# Changes to a minibinder against a DUF2262 domain-containing protein

The target was a DUF2262 domain-containing protein from Oscillospiraceae.

Target sequence: MGHFVSIRGWIECEEGDIIFIKEIMDNFCRNYTKHFIKEETKKLYQKGWQIPNEFINWSAYIFYGADIREYHTDFIKDQIIAIAASNKEIEGYFHVDDDEGNIKVSWKLYKGELIVSERK

Starting binder sequence: SNLEKYSAEDLIEMLEDIIEYLEEEIADAGNSKFTDELKQEATQLMDEAKDVMKNDQDEEEMRELVEKLEDIIKKAR

Computed backbone of the complex, before any changes:
């Protein structure tokens, strides 16, 4: 009945970035006030993050995958924006599609910013 | 996010979540976050929201109510 968005993608960083990225995620779970989101819903959405415990050489990849209410999209998007701003060397790419065919975009982390582009 | 793009169904779900939260917070007699004035304002806006959701479900009215109720939540420290 409701409107959902699928967010899935990855963030490429270094091992040393993981602890700071985790701090950003934890801060958003505790302190996000831009829109009202129930605490149990914020905790549920954070389960979409997959953070490696071990690394292969110098790169680490963090993944996100979840279907969430479209009106909650900014809760995830703003975390990614904050992660991008924390270190200009962090890169990443996400596909974001809604279930009504109205949203089909990519989010690209590049040089401290999140760049939104339509996909066709 | 831009509330202008949300459907009536989305706005109803947002209002239902907000009302559930506020009713619990206001009912807690030990809650110091809400002044009596904020409790009164929240109660009035929640009653208005319930009426709009039950009757005409006007998207602009519901959008304004989401914004006003979220502002009350932000004011309550």
């Amino acid at each position: 009945m409701g409107h959902f968005v699928s967010i899935r993608g990855w963030i490429e960083c270094e091992e040393g970035d993981i602890i700071f990225i985790k701090e950003i995620m934890d801060n958003f779970c505790r302190n996000y006030t831009k829109h009202f989101i129930k605490e149990e819903t914020k905790k549920l959405y954070q389960k979409g993050w997959q953070i490696p415990n071990e690394f292969i050489n110098w790169s680490a990849y963090i993944f996100y995958g979840a279907d969430i209410r479209e009106y909650h999209t900014d809760f995830i998007k703003d975390q990614i924006i904050a992660i991008a701003a924390s270190n200009k060397e962090i890169e990443g790419y996400f596909h974001v599609d809604d279930d009504e065919g109205n949203i089909k975009v990519s989010w690209k982390l590049y040089k401290g910013e999140l760049i939104v582009s339509e996909r066709k | 996010s831009n509330l202008e793009k949300y459907s009536a169904e989305d706005l109803i779900e947002m209002l239902e979540d907000i009302i559930e939260y506020l009713e619990e917070e206001i009912a807690d007699a030990g809650n110091s976050k809400f002044t009596d004035e904020l409790k009164q304002e929240a109660t009035q806006l929640m009653d208005e929201a319930k009426d709009v959701m039950k009757n005409d479900q006007d998207e602009e009215e519901m959008r304004e109510l989401v914004e006003k109720l979220e502002d009350i939540i932000k004011k309550a420290r």

All structures and outcomes below came from comparing computer predictions of the complex, and none was measured.

## Trial 1: E9F/Y21L

E9F/Y21L greatly reduced predicted binding, so the starting design remained the incumbent. In the binder's first helix, E9 had rested against target M1, and Y21 against target F36. The variant could not be placed reliably on the target. Leucine may have been a poor substitute for an aromatic ring beside F36, but neither change was tested alone.

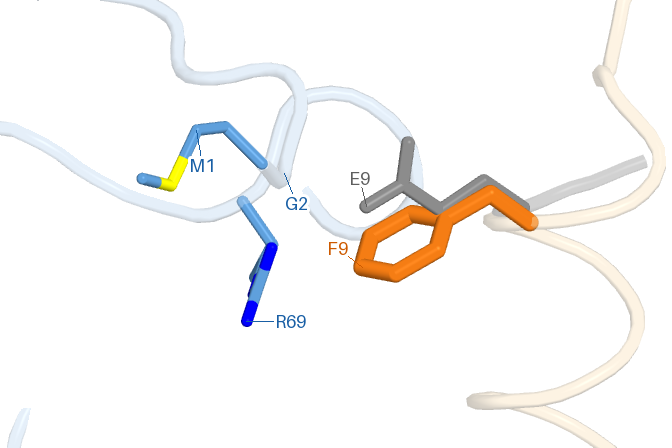
E9F beside target M1, G2 and R69, with the old side chain in gray, the new one in orange and target residues in blue. Throughout, dashed lines are the polar contacts of just the one model drawn; the text goes by what most predictions agree on, which may be fewer bonds.

## Trial 2: E13R/K74R

With E13R/K74R, the modelled interface improved, and this variant became the incumbent. In the binder's third helix, R74 kept the lysine's contact with target T33 and added hydrogen bonds to the backbone of target T33 and K34. Arginine's guanidinium group is well suited to exposed loop carbonyls.

Binder position 13 gave up a salt bridge to target R69 and its hydrogen bond and packing with target Y71, leaving R13 against the similarly charged R69. K74R therefore seemed the likelier source of the gain, although it was not isolated.

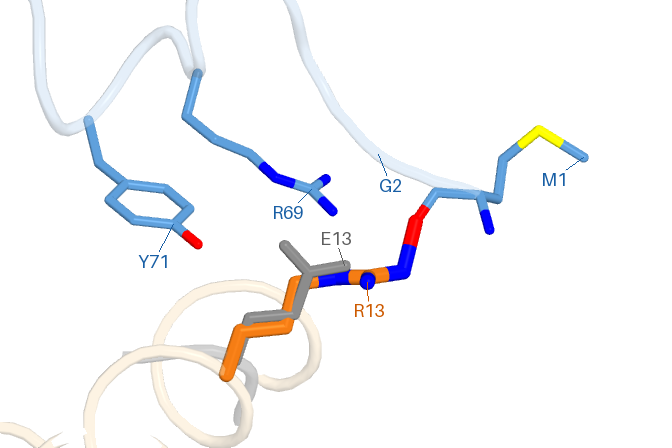
E13R with target M1, G2, R69 and Y71.

## Trial 3: N2D/D10S/E20N

Predicted affinity was higher with N2D/D10S/E20N, and all three changes were carried forward. In the binder's N-terminal loop, D2 formed a salt bridge with target K34 and a hydrogen bond to target H35, where N2 had made no lasting contact, though it also approached the acidic target D74. In the first helix, S10 stayed against target Y71 and hydrogen-bonded to target E70, a carboxylate that should suit a hydroxyl better than another acid.

Binder positions 17 and 20 lost their salt bridges to target K38, while binder K5 gained one to target D74. With so much rearranged, no single change could take the credit.

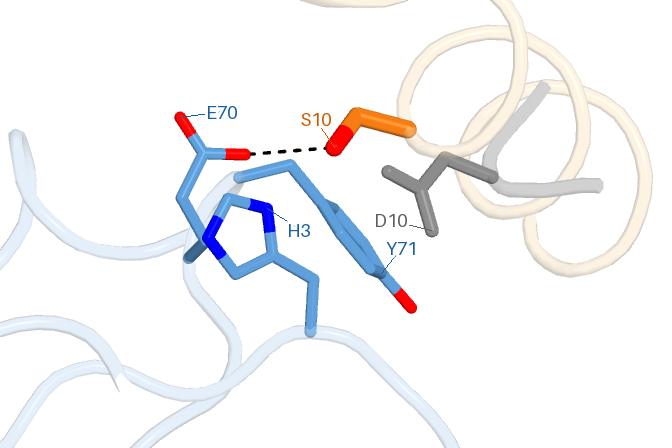
D10S with target H3, E70 and Y71.

## Trial 4: R13S/D17P

The calculation strongly disfavored R13S/D17P. In the incumbent, both binder residues lay against target Y71, and D17 also hydrogen-bonded to it and touched target F36. No dependable binding arrangement emerged for the variant. Proline lacks a backbone amide hydrogen and may have distorted the first helix, in addition to removing those side-chain contacts.

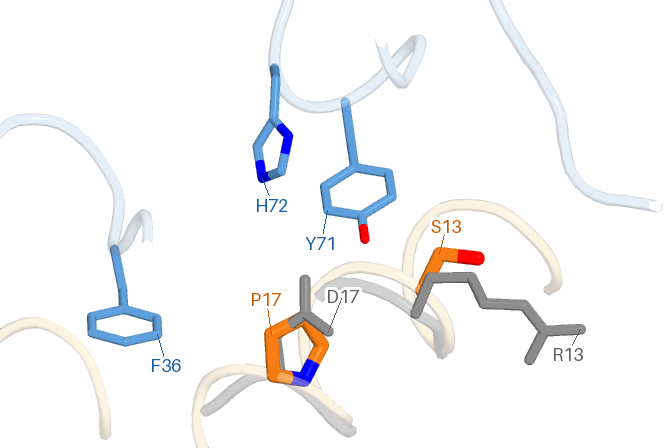
R13S/D17P overlaid on the incumbent's pose, with target F36, Y71 and H72.

## Trial 5: K5D/E9K/M14I

The modelled interface deteriorated sharply with K5D/E9K/M14I. Reversing the charge at binder position 5 removed the salt bridge to target D74. Binder K9 ended a like-charge approach to target E100 but found no partner, and I14 touched target Y71 as methionine had. Binder D2 also lost its hydrogen bond to target H35. These losses apparently outweighed new hydrogen bonds from binder S1 and Y6.

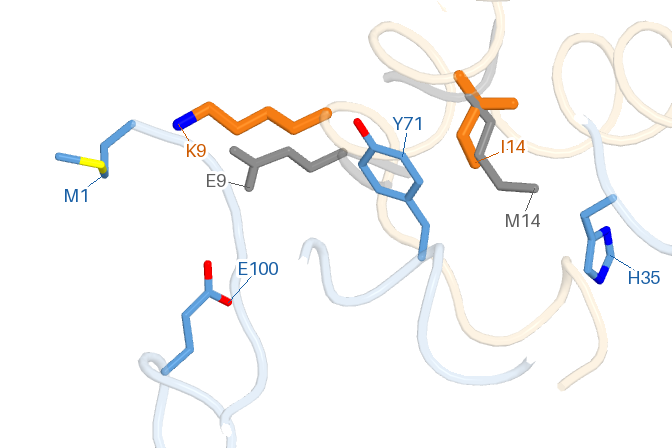
E9K and M14I with target M1, H35, Y71 and E100.

## Trial 6: I18L/E70F/R74T

Predicted affinity was far lower for I18L/E70F/R74T. Binder I18 had touched target F36, while binder E70 had hydrogen-bonded to target H35 and the F36 backbone. Phenylalanine cannot make those bonds, and threonine was probably too short to reach the target backbone as R74 had. The variant's position was uncertain, so a weaker hold on this loop remained an inference.

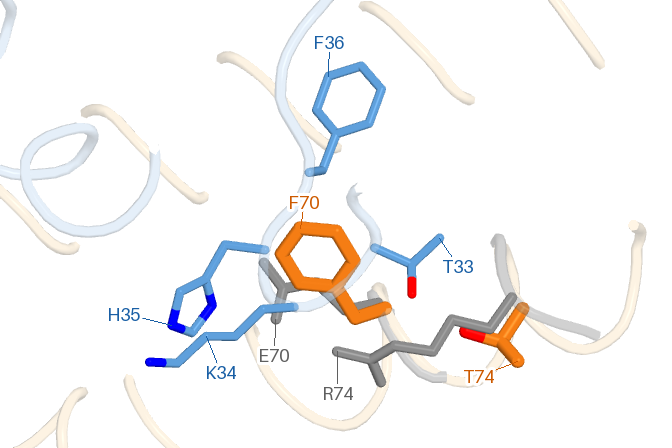
E70F and R74T superimposed on the incumbent's pose, with target T33, K34, H35 and F36.

## Trial 7: Y6F/R13E/E70H

Y6F/R13E/E70H reduced predicted binding and was not kept. Binder F6 lay against target H35 and Y71, while E13 retained contact with Y71 and hydrogen-bonded to the backbone of target H3. Binder H70 touched target H35 and F36 but lacked the glutamate's hydrogen bonds, a plausible cost. Binder D2 and L3 also lost contacts with H35.

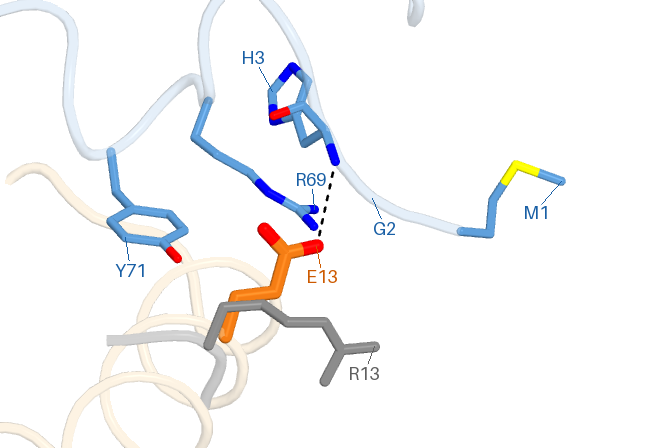
R13E with target M1, G2, H3, R69 and Y71.

## Trial 8: L3I/R13Q/D17P

L3I/R13Q/D17P was heavily disfavored by the calculation. Binder L3 had met target H35, and binder R13 and D17 had met target Y71, but the new complex was too uncertain to read. Proline at position 17 was shared with trial 4, again suggesting a disturbed helix.

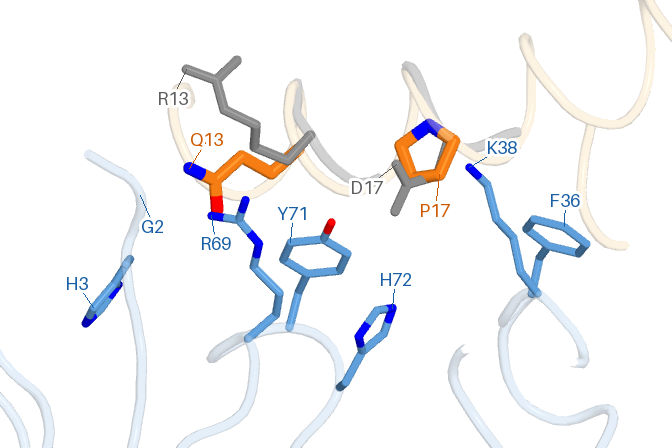
D17P and R13Q laid onto the incumbent's pose, with target residues including F36, R69 and Y71.

## Trial 9: S10D/E70A

Predicted binding fell steeply with S10D/E70A, and the variant had no reliable placement. Aspartate put a negative charge back where binder S10 had hydrogen-bonded to the target's E70. Alanine in place of the binder's own E70 removed the group that had bonded to target H35 and F36. Either change could have been costly.

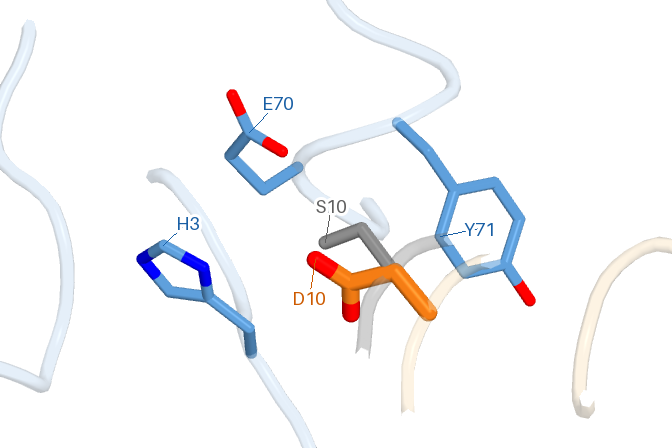
S10D with target H3, E70 and Y71.

## Trial 10: E9Y/E70K

E9Y/E70K gave much lower predicted affinity. Binder E9 had offered only a like-charge approach to target E100, whereas binder E70 had bonded to the target's H35 and F36. Lysine's side chain cannot accept hydrogen bonds as a carboxylate does, making E70K the stronger suspect, though there was no trustworthy complex to confirm this.

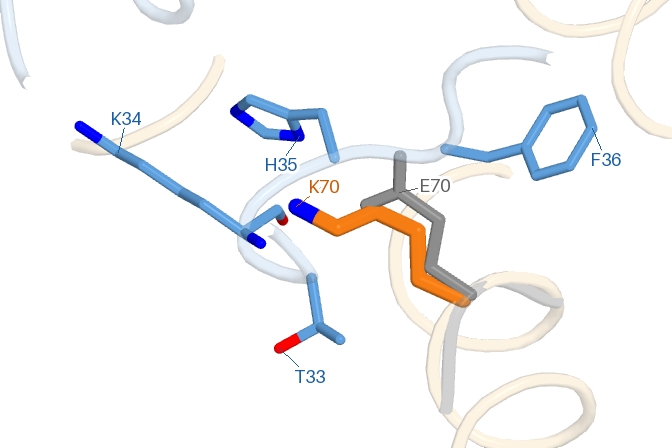
E70K overlaid on the incumbent's pose, with target T33, K34, H35 and F36.

## Trial 11: D2W/M14Y

Under D2W/M14Y, the modelled interface deteriorated greatly. Binder W2 gave up the aspartate's bonds to target K34 and H35 and only grazed target D74. Binder Y14 kept contact with target Y71, reached target F36 and hydrogen-bonded to its backbone. However, binder K5 lost its salt bridge and R74 its hydrogen bond to target T33, suggesting that the larger rings shifted the binder.

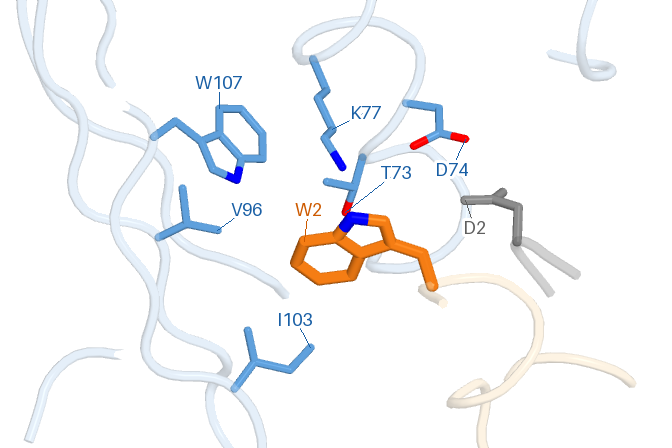
D2W with the earlier binder laid onto the new pose, showing target T73, D74, K77, V96, I103 and W107.

## Trial 12: S10P/E70K

The calculation strongly disfavored S10P/E70K and could not settle on a docking position. The changes removed the binder hydroxyl that had bonded to target E70 and the carboxylate that had bonded to target H35 and F36. Proline may also have strained the first helix.

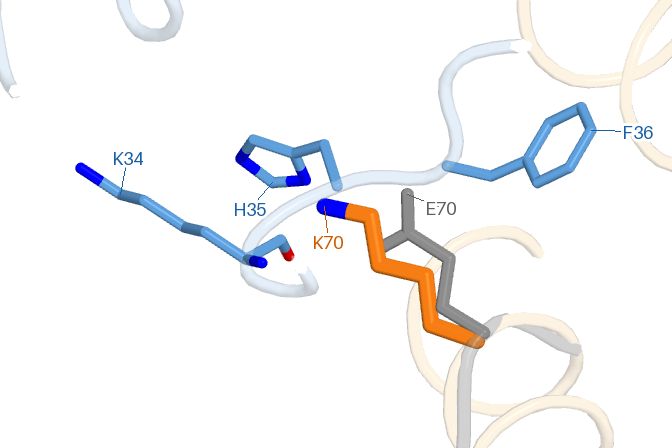
E70K superimposed on the incumbent's pose, with target K34, H35 and F36.

## Trial 13: Y6F/R77N

Y6F/R77N improved predicted binding and became the incumbent. Binder Y6 had lain against target E70 and Y71, whereas F6 met H35 and Y71. At the binder's C terminus, N77 let go of the arginine's contact with target T33. Removing the hydroxyl may have let the ring fit better among the target's aromatic side chains, although R77N could also have contributed. Y6F had appeared in trial 7 too, so that loss more likely arose from its companions.

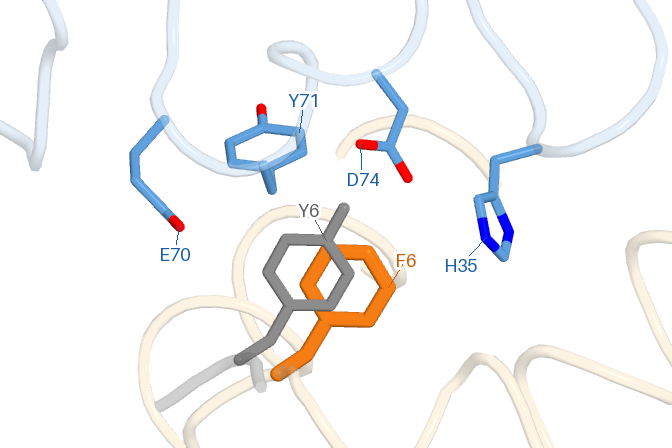
Y6F with target H35, E70, Y71 and D74.

## Trial 14: L3S/R13V/M14F

Against the new incumbent, L3S/R13V/M14F had far lower predicted affinity. Binder S3 lost the leucine's contact with target H35. Binder V13 still touched target Y71, and F14 kept Y71 but exchanged H35 for target F36. The salt bridge from binder K5 also disappeared. Poorer packing around H35 was a plausible explanation.

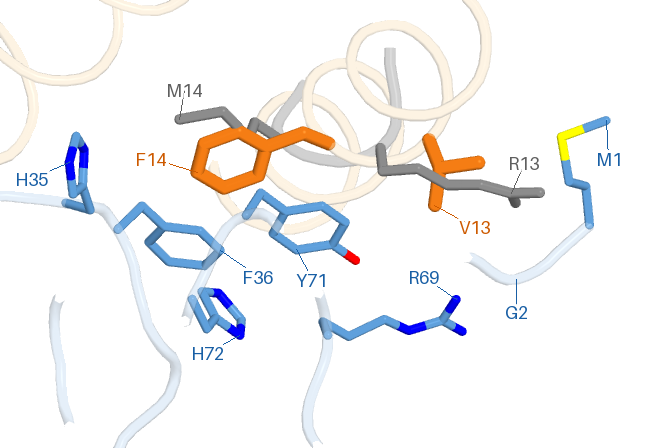
M14F and R13V with target residues including H35, F36 and Y71.

## Trial 15: E9I/R13K

Predicted binding was reduced by E9I/R13K. Binder I9 removed the negative charge near target E100 without making a lasting contact, and K13 rested on target Y71 as arginine had. The contacts did not explain the loss.

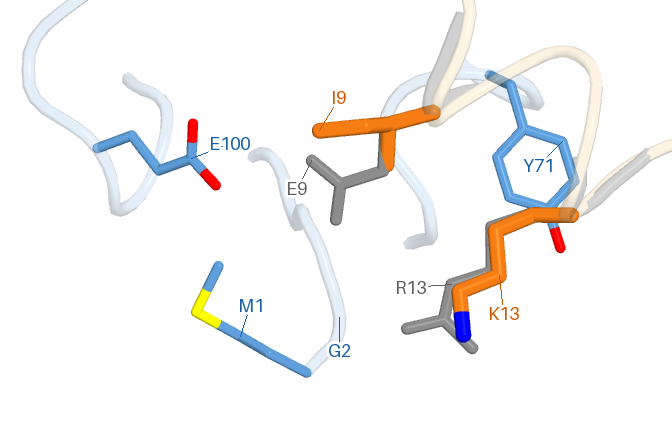
E9I/R13K with target M1, G2, Y71 and E100.

## Trial 16: D17N/I18E

D17N/I18E made the modelled interface much worse. Binder D17 had hydrogen-bonded to target Y71, and I18 had covered part of target F36. The variant had no credible bound position. Placing a charge against the nonpolar F36 ring was probably costly, though the effect of D17N could not be separated.

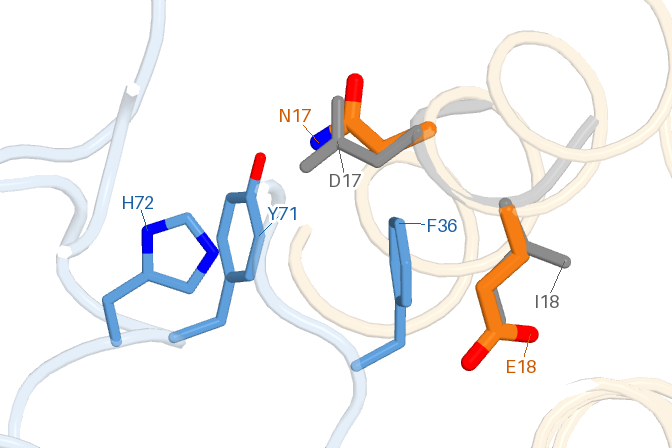
D17N/I18E laid onto the incumbent's pose, with target F36, Y71 and H72.

## Trial 17: L3D/S10T

Predicted affinity dropped sharply with L3D/S10T. Binder D3 replaced packing against target H35 with a hydrogen bond, but brought its charge near target D74. Binder T10 touched target Y71 and lacked serine's hydrogen bond to target E70. Binder K5 lost its salt bridge and F6 its contact with H35, suggesting that the N-terminal loop sat less well.

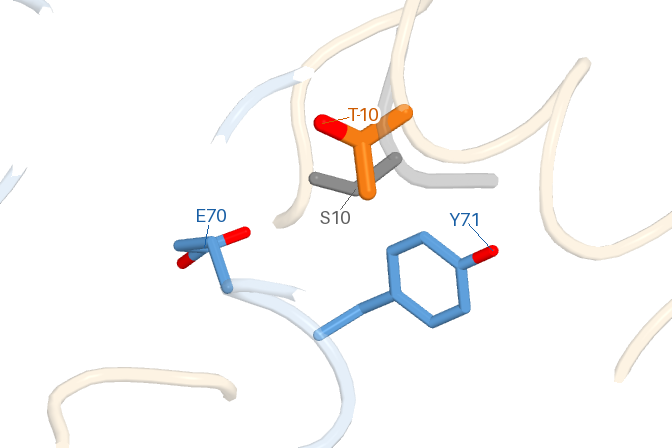
S10T with target E70 and Y71.

## Trial 18: I12V/R13Q/N31S

I12V/R13Q/N31S left predicted binding essentially unchanged, and the incumbent stayed. Binder positions 12 and 31 had no persistent target contact before or after. Binder Q13 preserved the contact with target Y71, suggesting that a positive charge was not essential there.

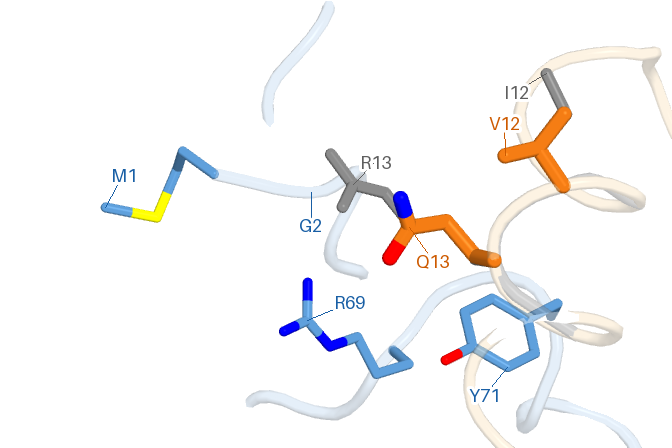
R13Q and I12V with target M1, G2, R69 and Y71.

## The final design and what the predictions favored

The best design came from trial 13 and carried N2D/Y6F/D10S/E13R/E20N/K74R/R77N. Its predicted binding was greatly improved over the start, and its interface was modelled with confidence.

Final binder sequence: SDLEKFSAESLIRMLEDIINYLEEEIADAGNSKFTDELKQEATQLMDEAKDVMKNDQDEEEMRELVEKLEDIIRKAN

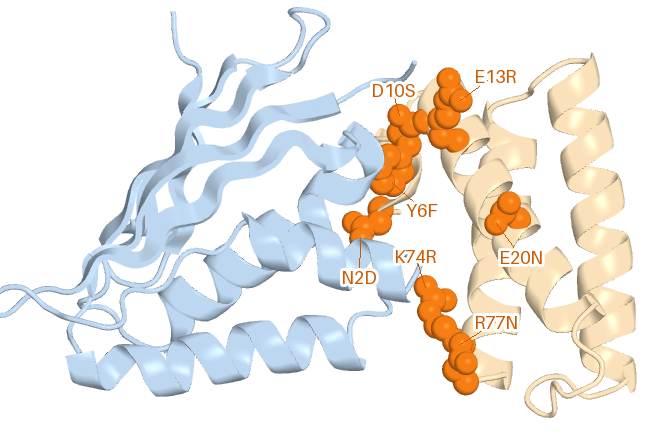
The final complex, with the target in pale blue, the binder in pale orange and side chains that differ from the start as orange spheres.

The predictions favored nonpolar packing around three target rings, H35, F36 and Y71. Binder L3 met H35, F6 and M14 spanned H35 and Y71, and I18, Y21 and I73 lay against F36. Binder position 13 also leaned on Y71, with arginine or glutamine appearing acceptable.

Around this core, the favored designs placed specific polar groups. Binder E70 hydrogen-bonded to target H35 and the F36 backbone, and binder R74 to the backbone of target T33 and K34. Binder S10 bonded to target E70, D17 to target Y71, and K5 formed a salt bridge with target D74. Binder D2 made no lasting contact in the final model, leaving its role less certain.

Because changes always came in groups, the cautions were inferences. The calculation disfavored every variant that replaced binder E70, L3 or M14, put proline in the first helix, reversed the charge of K5, or placed an acid at position 18. It favored keeping close hydrophobic packing on the target's rings, with a glutamate and an arginine holding the loop from target T33 to F36.